A nanobody against an NTR domain protein from Adineta steineri

The site on this NTR domain-containing protein from Adineta steineri posed a problem of mixed chemistry. Its strands carried greasy valine and isoleucine side chains alongside hydroxyls, a glutamate and an arginine, with a proline-bearing loop and an acidic loop nearby. A binder had to cover the hydrophobic parts without stranding polar groups away from water.

The target sequence: MMYSLLLFTVLIGSTISCKCAMHPALNEDFQKTHTIFMGSVVSKSQSPTLIDAVEYTMKVEEAYKGTSVGAILIVRARVNGASCGIGDISVGDHWQMWLSEDGTTNSCTRSTSDINENRAELQQLANQ

The starting nanobody: EVQLVESGGGLVQAGGSLRLSCVASGIGARIYTAAWYRQPPGNERDWVATINSAQPYYADSVKGRFTVSRDNAKNTLYLQMNSLEPEDTATYYCWDYGAAIWGQGTLVTVSS

Co-folded model of the target and the binder:
């Protein structure tokens, strides 16, 4: 009497993925972040200095920290989520950006396409 | 380490011109994406111009009078300032996005 043994091979794949720490409280994160604004993307190109990243030229429409309305800033971010990228942003898109001093951001920051996220609190923090 | 050094500031009469330079030096120094800012006496540092990989952008107060340009072979950023006004009096700083550093500034004084 022969029993057929069905071998199910469970493939535990190691995926390289972006893993983020929890954000600090909003006020703490505001204090630690160099530049915070809401703006629109006016152009984009491949970054000449950060591999696999896009260089976004952005116009500041609302300034919360480290910049002023009407300024043109350079934002650099990767596209690929596994590299903590923020996706492929289009010209004309509006984003709330949380930047390091070098103008970089990633998916572990509070940078978001939801431009209304925390907006009232950000406006209050900016006026202090 | 990369360093930025601005030069070309000085005293000029209203209606005159100046050319500012910002030279990047150090291992791996290159200026691609950069900006000019200025700080008038007793005031905040204001954005003047940004140059990305394709084209320049200007604050409304300087459009048509100022031109930012880059010489990649010399690792140098320029600001050509024409039709200068007393309101242009400030310390001018360059900012390099790649190195995330400021220069030390160069003083421009425009007399009436």
């Amino acid at each position: 009497m022969m029993y057929s043994l069905l071998l199910f091979t469970v493939l535990i794949g190691s995926t390289i993925s972006c893993k983020c720490a929890m954000h600090p409280a909003l006020n703490e994160d505001f204090q630690k972040t160099h530049t915070i604004f809401m703006g629109s993307v006016v152009s984009k190109s491949q970054s000449p200095t950060l591999i696999d990243a896009v260089e976004y030229t952005m116009k500041v429409e609302e300034a919360y920290k480290g910049t002023s309305v009407g300024a043109i800033l350079i934002v650099r971010a990767r596209v690929n989520g596994a590299s903590c990228g923020i996706g492929d942003i289009s010209v004309g898109d509006h984003w709330q950006m949380w930047l390091s001093e070098d103008g970089t951001t990633n998916s572990c920051t509070r940078s978001t396409s939801d431009i209304n996220e925390n907006r009232a609190e950000l406006q209050q923090l900016a006026n202090q | 380490e990369v360093q930025l050094v601005e030069s070309g500031g000085g005293l000029v009469q209203a209606g005159g011109s100046l050319r500012l330079s910002c030279v990047a030096s150090g291992i791996g120094a290159r200026i691609y994406t950069a900006a000019w800012y200025r700080q008038p006496p007793g005031n905040e540092r204001d954005w003047v111009a940004t140059i990305n990989s394709a084209q320049p952008y200007y604050a409304d107060s300087v459009k048509g009078r100022f031109t930012v340009s880059r010489d990649n072979a010399k690792n140098t950023l320029y600001l050509q300032m024409n039709s200068l006004e007393p309101e242009d009096t400030a310390t001018y700083y360059c900012w390099d996005y790649g190195a995330a550093i400021w220069g030390q500034g160069t003083l421009v004084t425009v007399s009436s």

Both chains are numbered sequentially, with no antibody scheme. All structures were predicted, and every binding outcome was computed from their interfaces rather than measured. Each trial made swaps in the parent, the best binder up to that point.

1. The swaps were Y32L in CDR1 and Y97V and A100V in CDR3. Binder Y32 had rested on target P48 and binder A100 on target D102, while binder Y97 lay against target I74 and hydrogen-bonded to that residue's backbone and, through its own backbone, to target R76. As I read the prediction, this was a gain for binding, and it became the parent. L32 stayed on the proline, V97 leaned on the arginine, and V100 only grazed the acidic loop. Binder W95 moved from target E101 to I74, plausibly a better partner for an indole, though no single swap could take the credit.

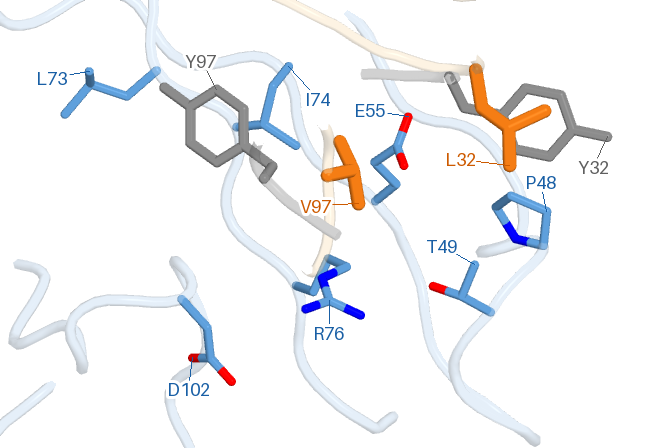
Y97V and Y32L near target P48, I74 and R76, with old side chains gray, new ones orange and target residues blue. Dashes in these pictures mark polar contacts in a single prediction; a bond that most other predictions lack is treated as absent in the text.

2. V97Y and V100A reversed the CDR3 swaps, replacing the valine against target R76 and the one skimming target E101 and D102. With both, the complex was predicted to be much less stable, and the parent stood. The tyrosine's hydrogen bonds returned, but binder W95 left target I74 and binder T33 stopped packing against target E55. Those bonds apparently did not pay for the packing lost nearby.

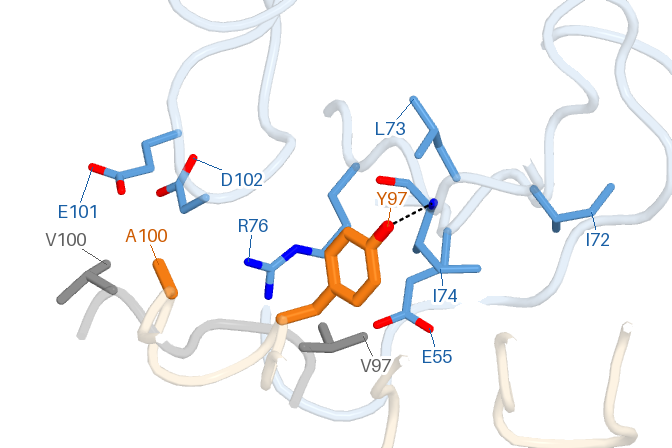
V97Y and V100A beside target I74, R76, E101 and D102.

3. N52V replaced a CDR2 asparagine that hydrogen-bonded to target S43 and T57. Once it was introduced, the nanobody was modelled as a far weaker binder, with no reliable placement on the target. Valine cannot hydrogen-bond through its side chain, so it probably left those hydroxyls without a partner.

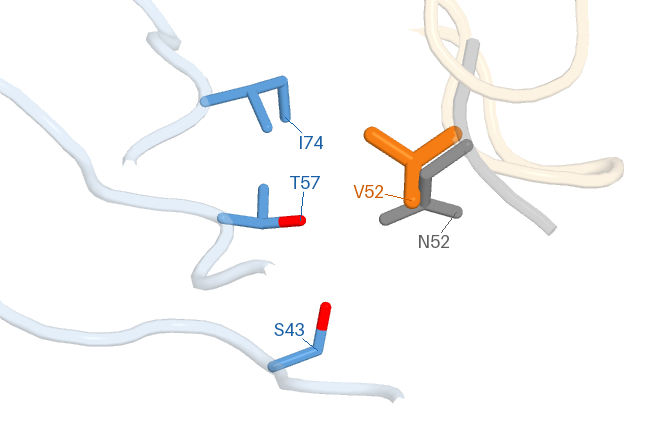
N52V opposite target S43 and T57.

4. T33F, T50V and V97I came together. Binder T33 had hydrogen-bonded to target E55 and touched I74; binder T50, in CDR2, had bonded to the backbone of target I72 and nestled against I72 and I74; binder V97 had met target R76. The computed hold was far looser, and the docking became uncertain. Losing both threonine hydroxyls was a likely cause, though added bulk might have contributed.

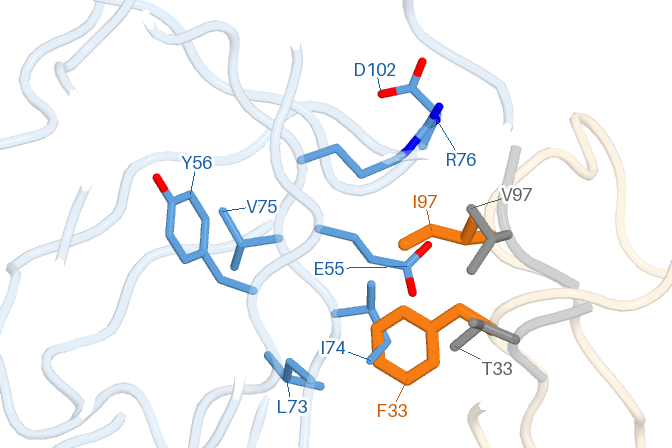
V97I and T33F, overlaid on the parent's pose near target E55, I74 and R76.

5. T50Y, N52S and V100T altered the binder residues bonded to the target's I72 backbone and its S43 and T57, plus the valine at the edge of its acidic loop. The set was expected to weaken binding greatly, and no convincing complex emerged. Tyrosine and serine both offer hydroxyls, but perhaps at the wrong reach, the first too long and the second too short.

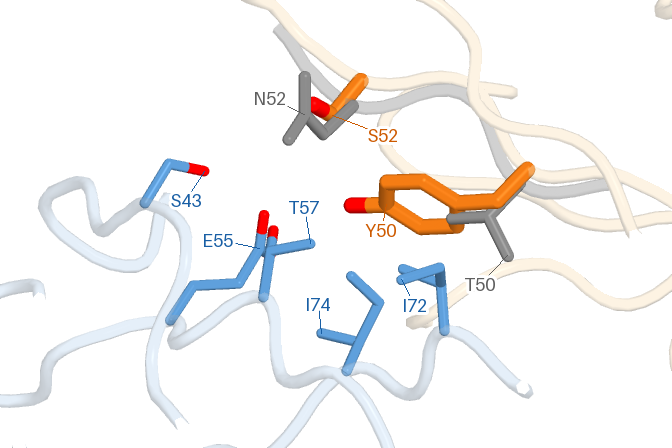
T50Y and N52S, overlaid on the parent's pose near target S43, T57 and I72.

6. Next came T33N, Y57H and A99W. Binder T33 had engaged target E55, binder Y57 in CDR2 had covered target V42, T57 and I72, and binder A99 in CDR3 had no consistent contact. Placed in the parent, they shifted predicted binding very unfavorably, leaving the orientation unresolved. Histidine offers a smaller, more polar cover for that patch, but the damage could not be assigned to one swap.

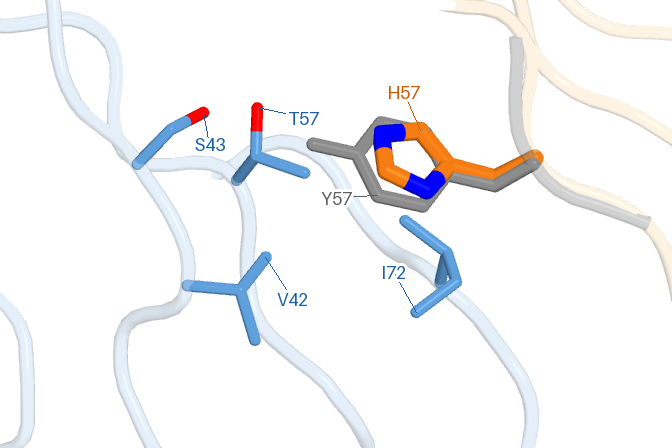
Y57H, overlaid on the parent's pose at target V42, T57 and I72.

7. Y57Q alone exchanged the ring lying over target V42, T57 and I72 for an amide. I read the prediction as a large loss for binding, with no trustworthy pose. A flexible polar chain presumably could not shield those carbon-rich side chains as a broad aromatic face had.

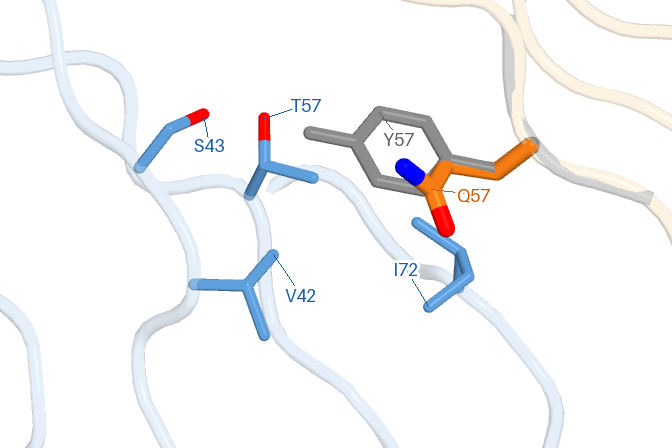
Y57Q, overlaid on the parent's pose at target V42, T57 and I72.

8. L32Y and G98S changed the binder leucine on target P48 and a CDR3 glycine that just brushed target R76. With this pair, the complex was predicted to be more stable, and it became the parent. Y32 now spanned target P48 and T49, while S98 lightly touched T49. Aromatic rings stack well on proline, and serine might have steadied CDR3, but the two effects were not separated.

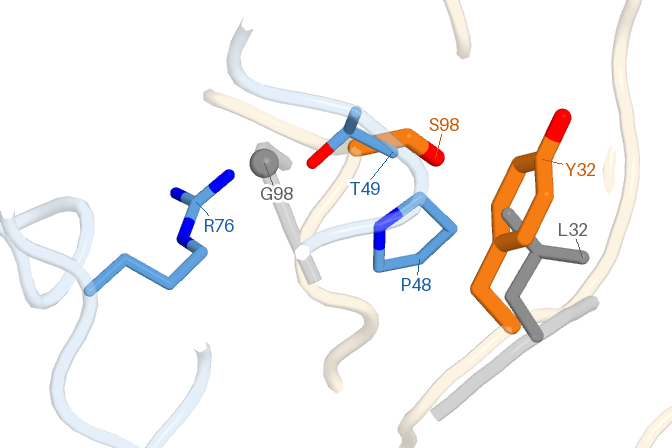
L32Y and G98S near target P48, T49 and R76.

9. The swaps were T33A, S53R and V97Y. Binder T33 had bonded to target E55, and binder S53 in CDR2 had grazed target S45. In this parent, binder V97 sat against target I74 and R76, with a backbone hydrogen bond to the latter. Once all were introduced, the nanobody was a much weaker binder by prediction and lacked a settled pose. Alanine removed the glutamate's partner, and the larger residues might have crowded the interface.

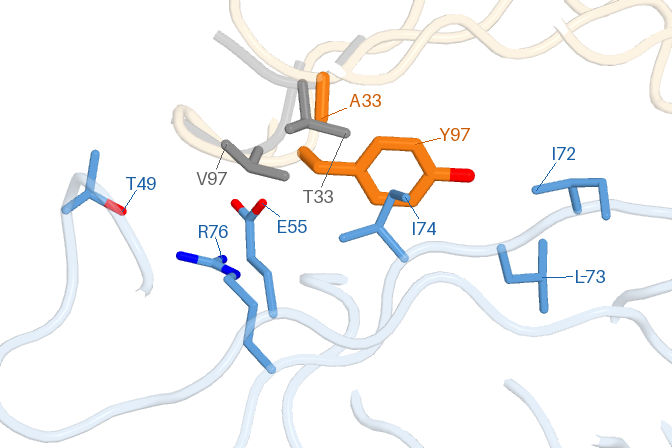
V97Y and T33A near target E55, I74 and R76.

10. N52V was paired with V97I, changing the binder's link to target S43 and T57 and its valine against target I74 and R76. The modelled grip was far looser, with no dependable docking. N52V had done as much alone, so this showed only that isoleucine did not rescue it.

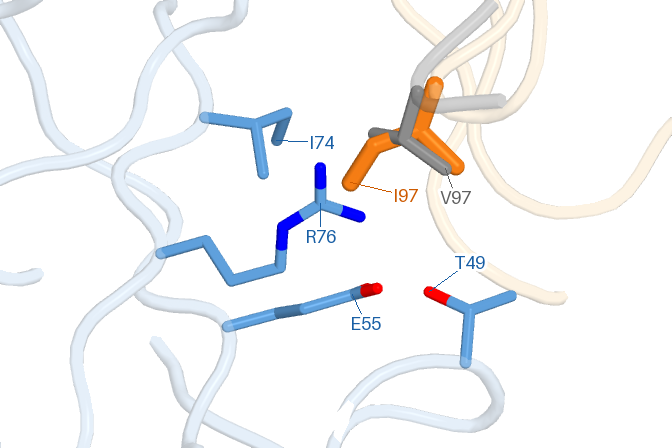
V97I beside target I74 and R76.

11. T33V, N52G and S53D replaced the binder residues facing target E55, S43 and T57, and S45, respectively. They were expected to weaken binding sharply, and the complex was left poorly defined. Valine keeps threonine's shape without its hydroxyl and glycine has no side chain, so lost hydrogen bonds were a plausible cause.

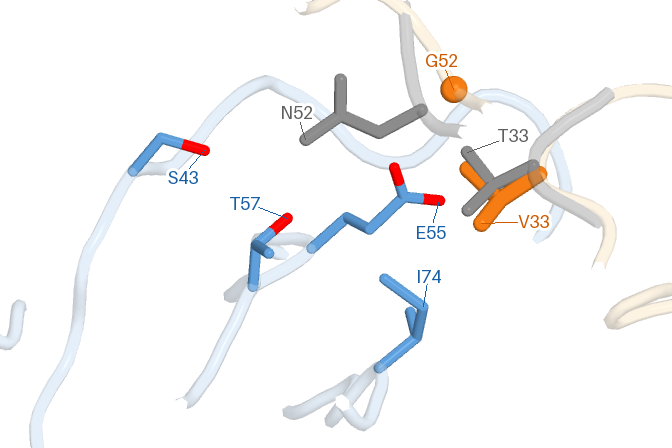
T33V and N52G, overlaid on the parent's pose near target S43, E55 and T57.

12. S53G trimmed a binder serine that only skimmed target S45. In the parent, it shifted computed binding strongly for the worse, and no credible pose remained. So slight a contact did not explain this. Glycine might have loosened the loop carrying binder N52, but that was conjecture.

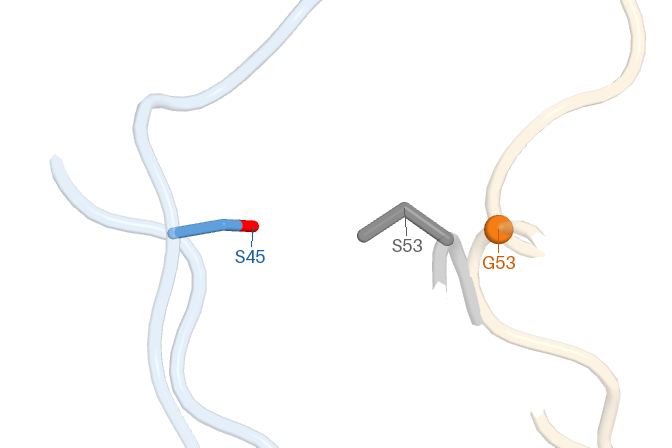
S53G, overlaid on the parent's pose beside target S45.

13. T50W, Y57K and W95H changed the binder threonine bonded to the target's I72 backbone, the tyrosine over target V42, T57 and I72, and the CDR3 tryptophan on target I74. To my eye the prediction was a heavy loss for binding, with the nanobody's position in doubt. A bulky indole in a snug spot and more polar groups over hydrophobic surface could each have been responsible.

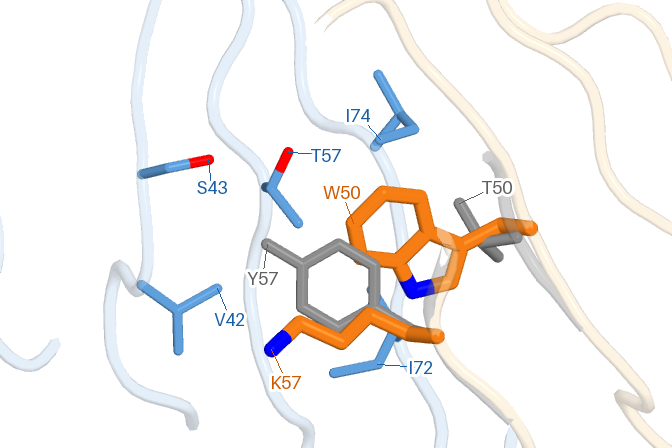
T50W and Y57K, overlaid on the parent's pose near target V42, I72 and I74.

14. T33S removed a methyl group from the binder residue that hydrogen-bonded to target E55 and pressed against E55 and I74. With it, the complex was predicted to be more stable, and this became the parent. S33 kept the hydrogen bond and the isoleucine contact but no longer packed against the glutamate. The hydroxyl seemed to be the useful part, and shedding the methyl might have let it meet the carboxylate more comfortably.

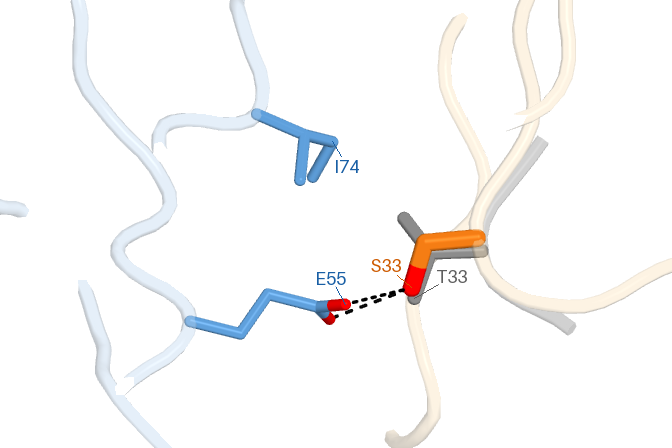
T33S beside target E55 and I74.

15. S53Y and Y57I replaced the binder serine near target S45 and the ring across target V42, T57 and I72. Once they were in, the nanobody was modelled as a far weaker binder without a well-defined pose. Isoleucine is greasy but lacks a flat face, which might have mattered, although position 53 had also proved sensitive alone.

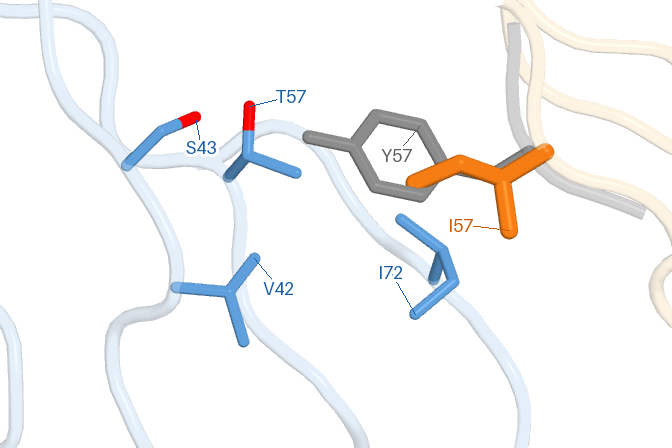
Y57I against target V42, T57 and I72.

16. S53G, V97Y and V100A altered the binder's light contacts with target S45 and E101 and its valine on target I74 and R76. The predicted hold was much looser, and no reliable arrangement was found. Both the glycine and the CDR3 pair had been costly in earlier parents, so either might have sufficed.

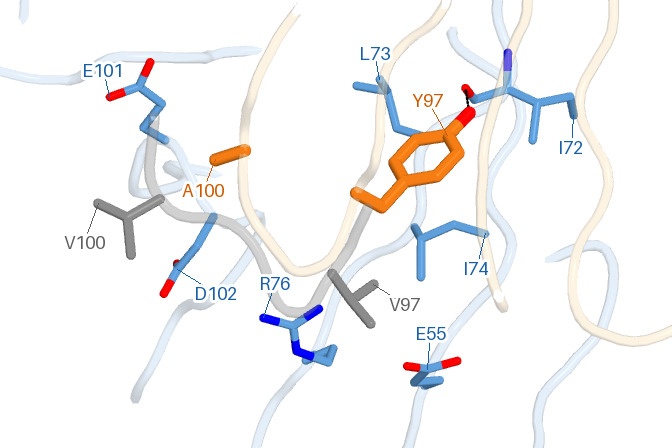
V97Y and V100A near target I74, R76, E101 and D102.

17. Y57D put a carboxylate where the binder's tyrosine had covered target V42, T57 and I72. It was expected to weaken binding severely, and the docking was again unresolved. Like glutamine, aspartate probably left the patch poorly covered, with the added cost of stripping water from a charge.

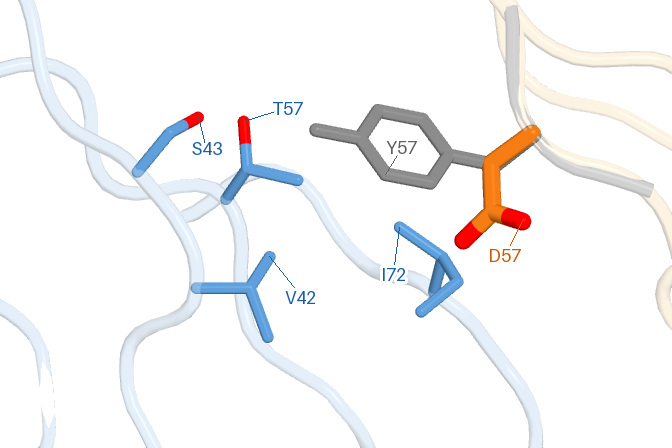
Y57D, overlaid on the parent's pose at target V42, T57 and I72.

18. S33R replaced the binder serine that bonded to target E55 and touched I74. Placed in the parent, it shifted predicted binding far in the unfavorable direction, leaving no convincing pose. A salt bridge to the glutamate was conceivable, but arginine was probably too long for a space that suited serine.

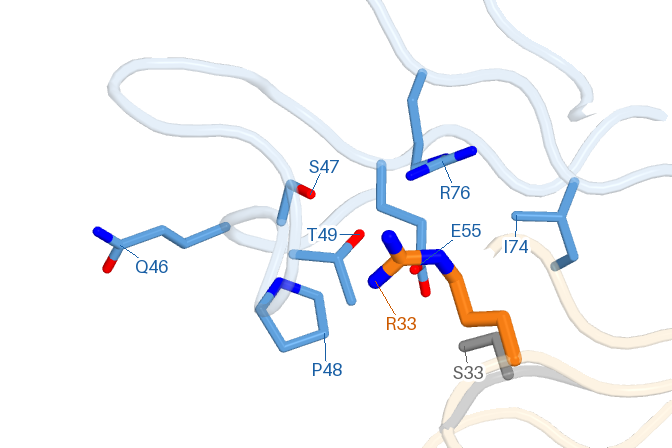
S33R, overlaid on the parent's pose near target E55, I74 and R76.

19. V97F enlarged the binder residue that lay on target I74 and R76 and bonded to R76 through its backbone. I read this as a predicted loss for binding, plain though not drastic, and the parent stood. F97 kept the backbone bond and packed on target L73 and I74, while binder V100 settled against target E101 and D102. Binder W95, however, lost target I74, as it had with tyrosine at 97, suggesting that a ring here displaced the tryptophan.

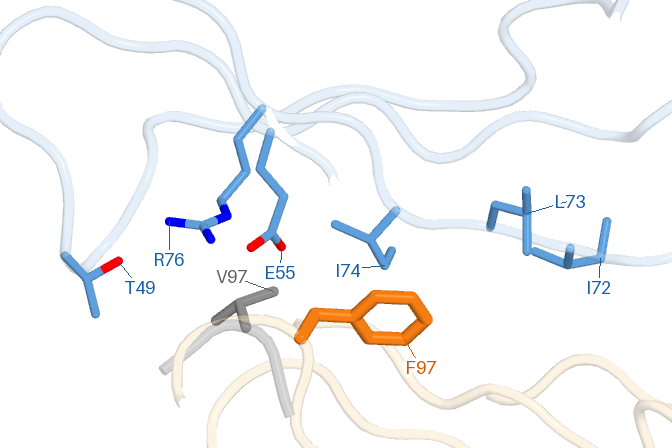
V97F among target L73, I74 and R76.

The best design was that of trial 14, which differed from the start by T33S, Y97V, G98S and A100V. It was predicted to bind far better than the start, with a confidently modelled interface.

Its sequence: EVQLVESGGGLVQAGGSLRLSCVASGIGARIYSAAWYRQPPGNERDWVATINSAQPYYADSVKGRFTVSRDNAKNTLYLQMNSLEPEDTATYYCWDVSAVIWGQGTLVTVSS

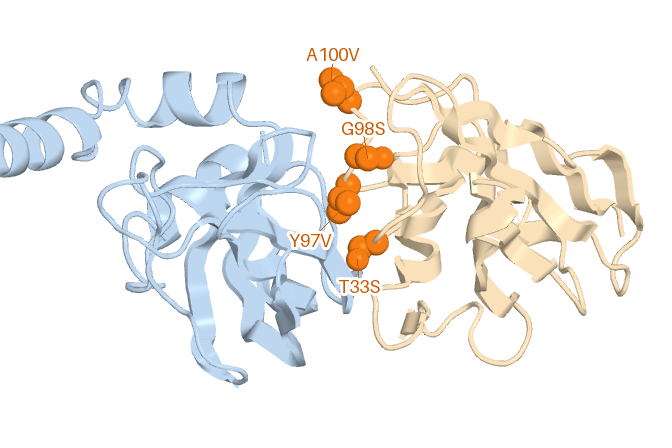
The whole final complex, target pale blue and binder pale orange, with side chains that differ from the start as orange spheres.

The predictions favored a binder that covered the target's I72 and I74 closely and met the surrounding polar groups with short hydrogen-bonding side chains. On the binder, that meant serine at 33 for target E55, asparagine at 52 for target S43 and T57, and tyrosine at 57 across target V42, T57 and I72. In CDR3, a compact valine at 97 seemed to leave room for binder W95 on target I74.

Other positions were less cleanly tested. Binder T50 and the framework's W47 hydrogen-bonded to the backbone of target I72, binder Y32 covered target P48 and T49, and the framework's W102 bonded to target E101. Binder T50 was changed only alongside other residues, as were 32, 98 and 100, and the framework tryptophans were never varied.

The predictions argued against rings at binder position 97, arginine at 33, valine at 52, glutamine or aspartate at 57, and glycine at 53, where even a residue with little target contact appeared to matter.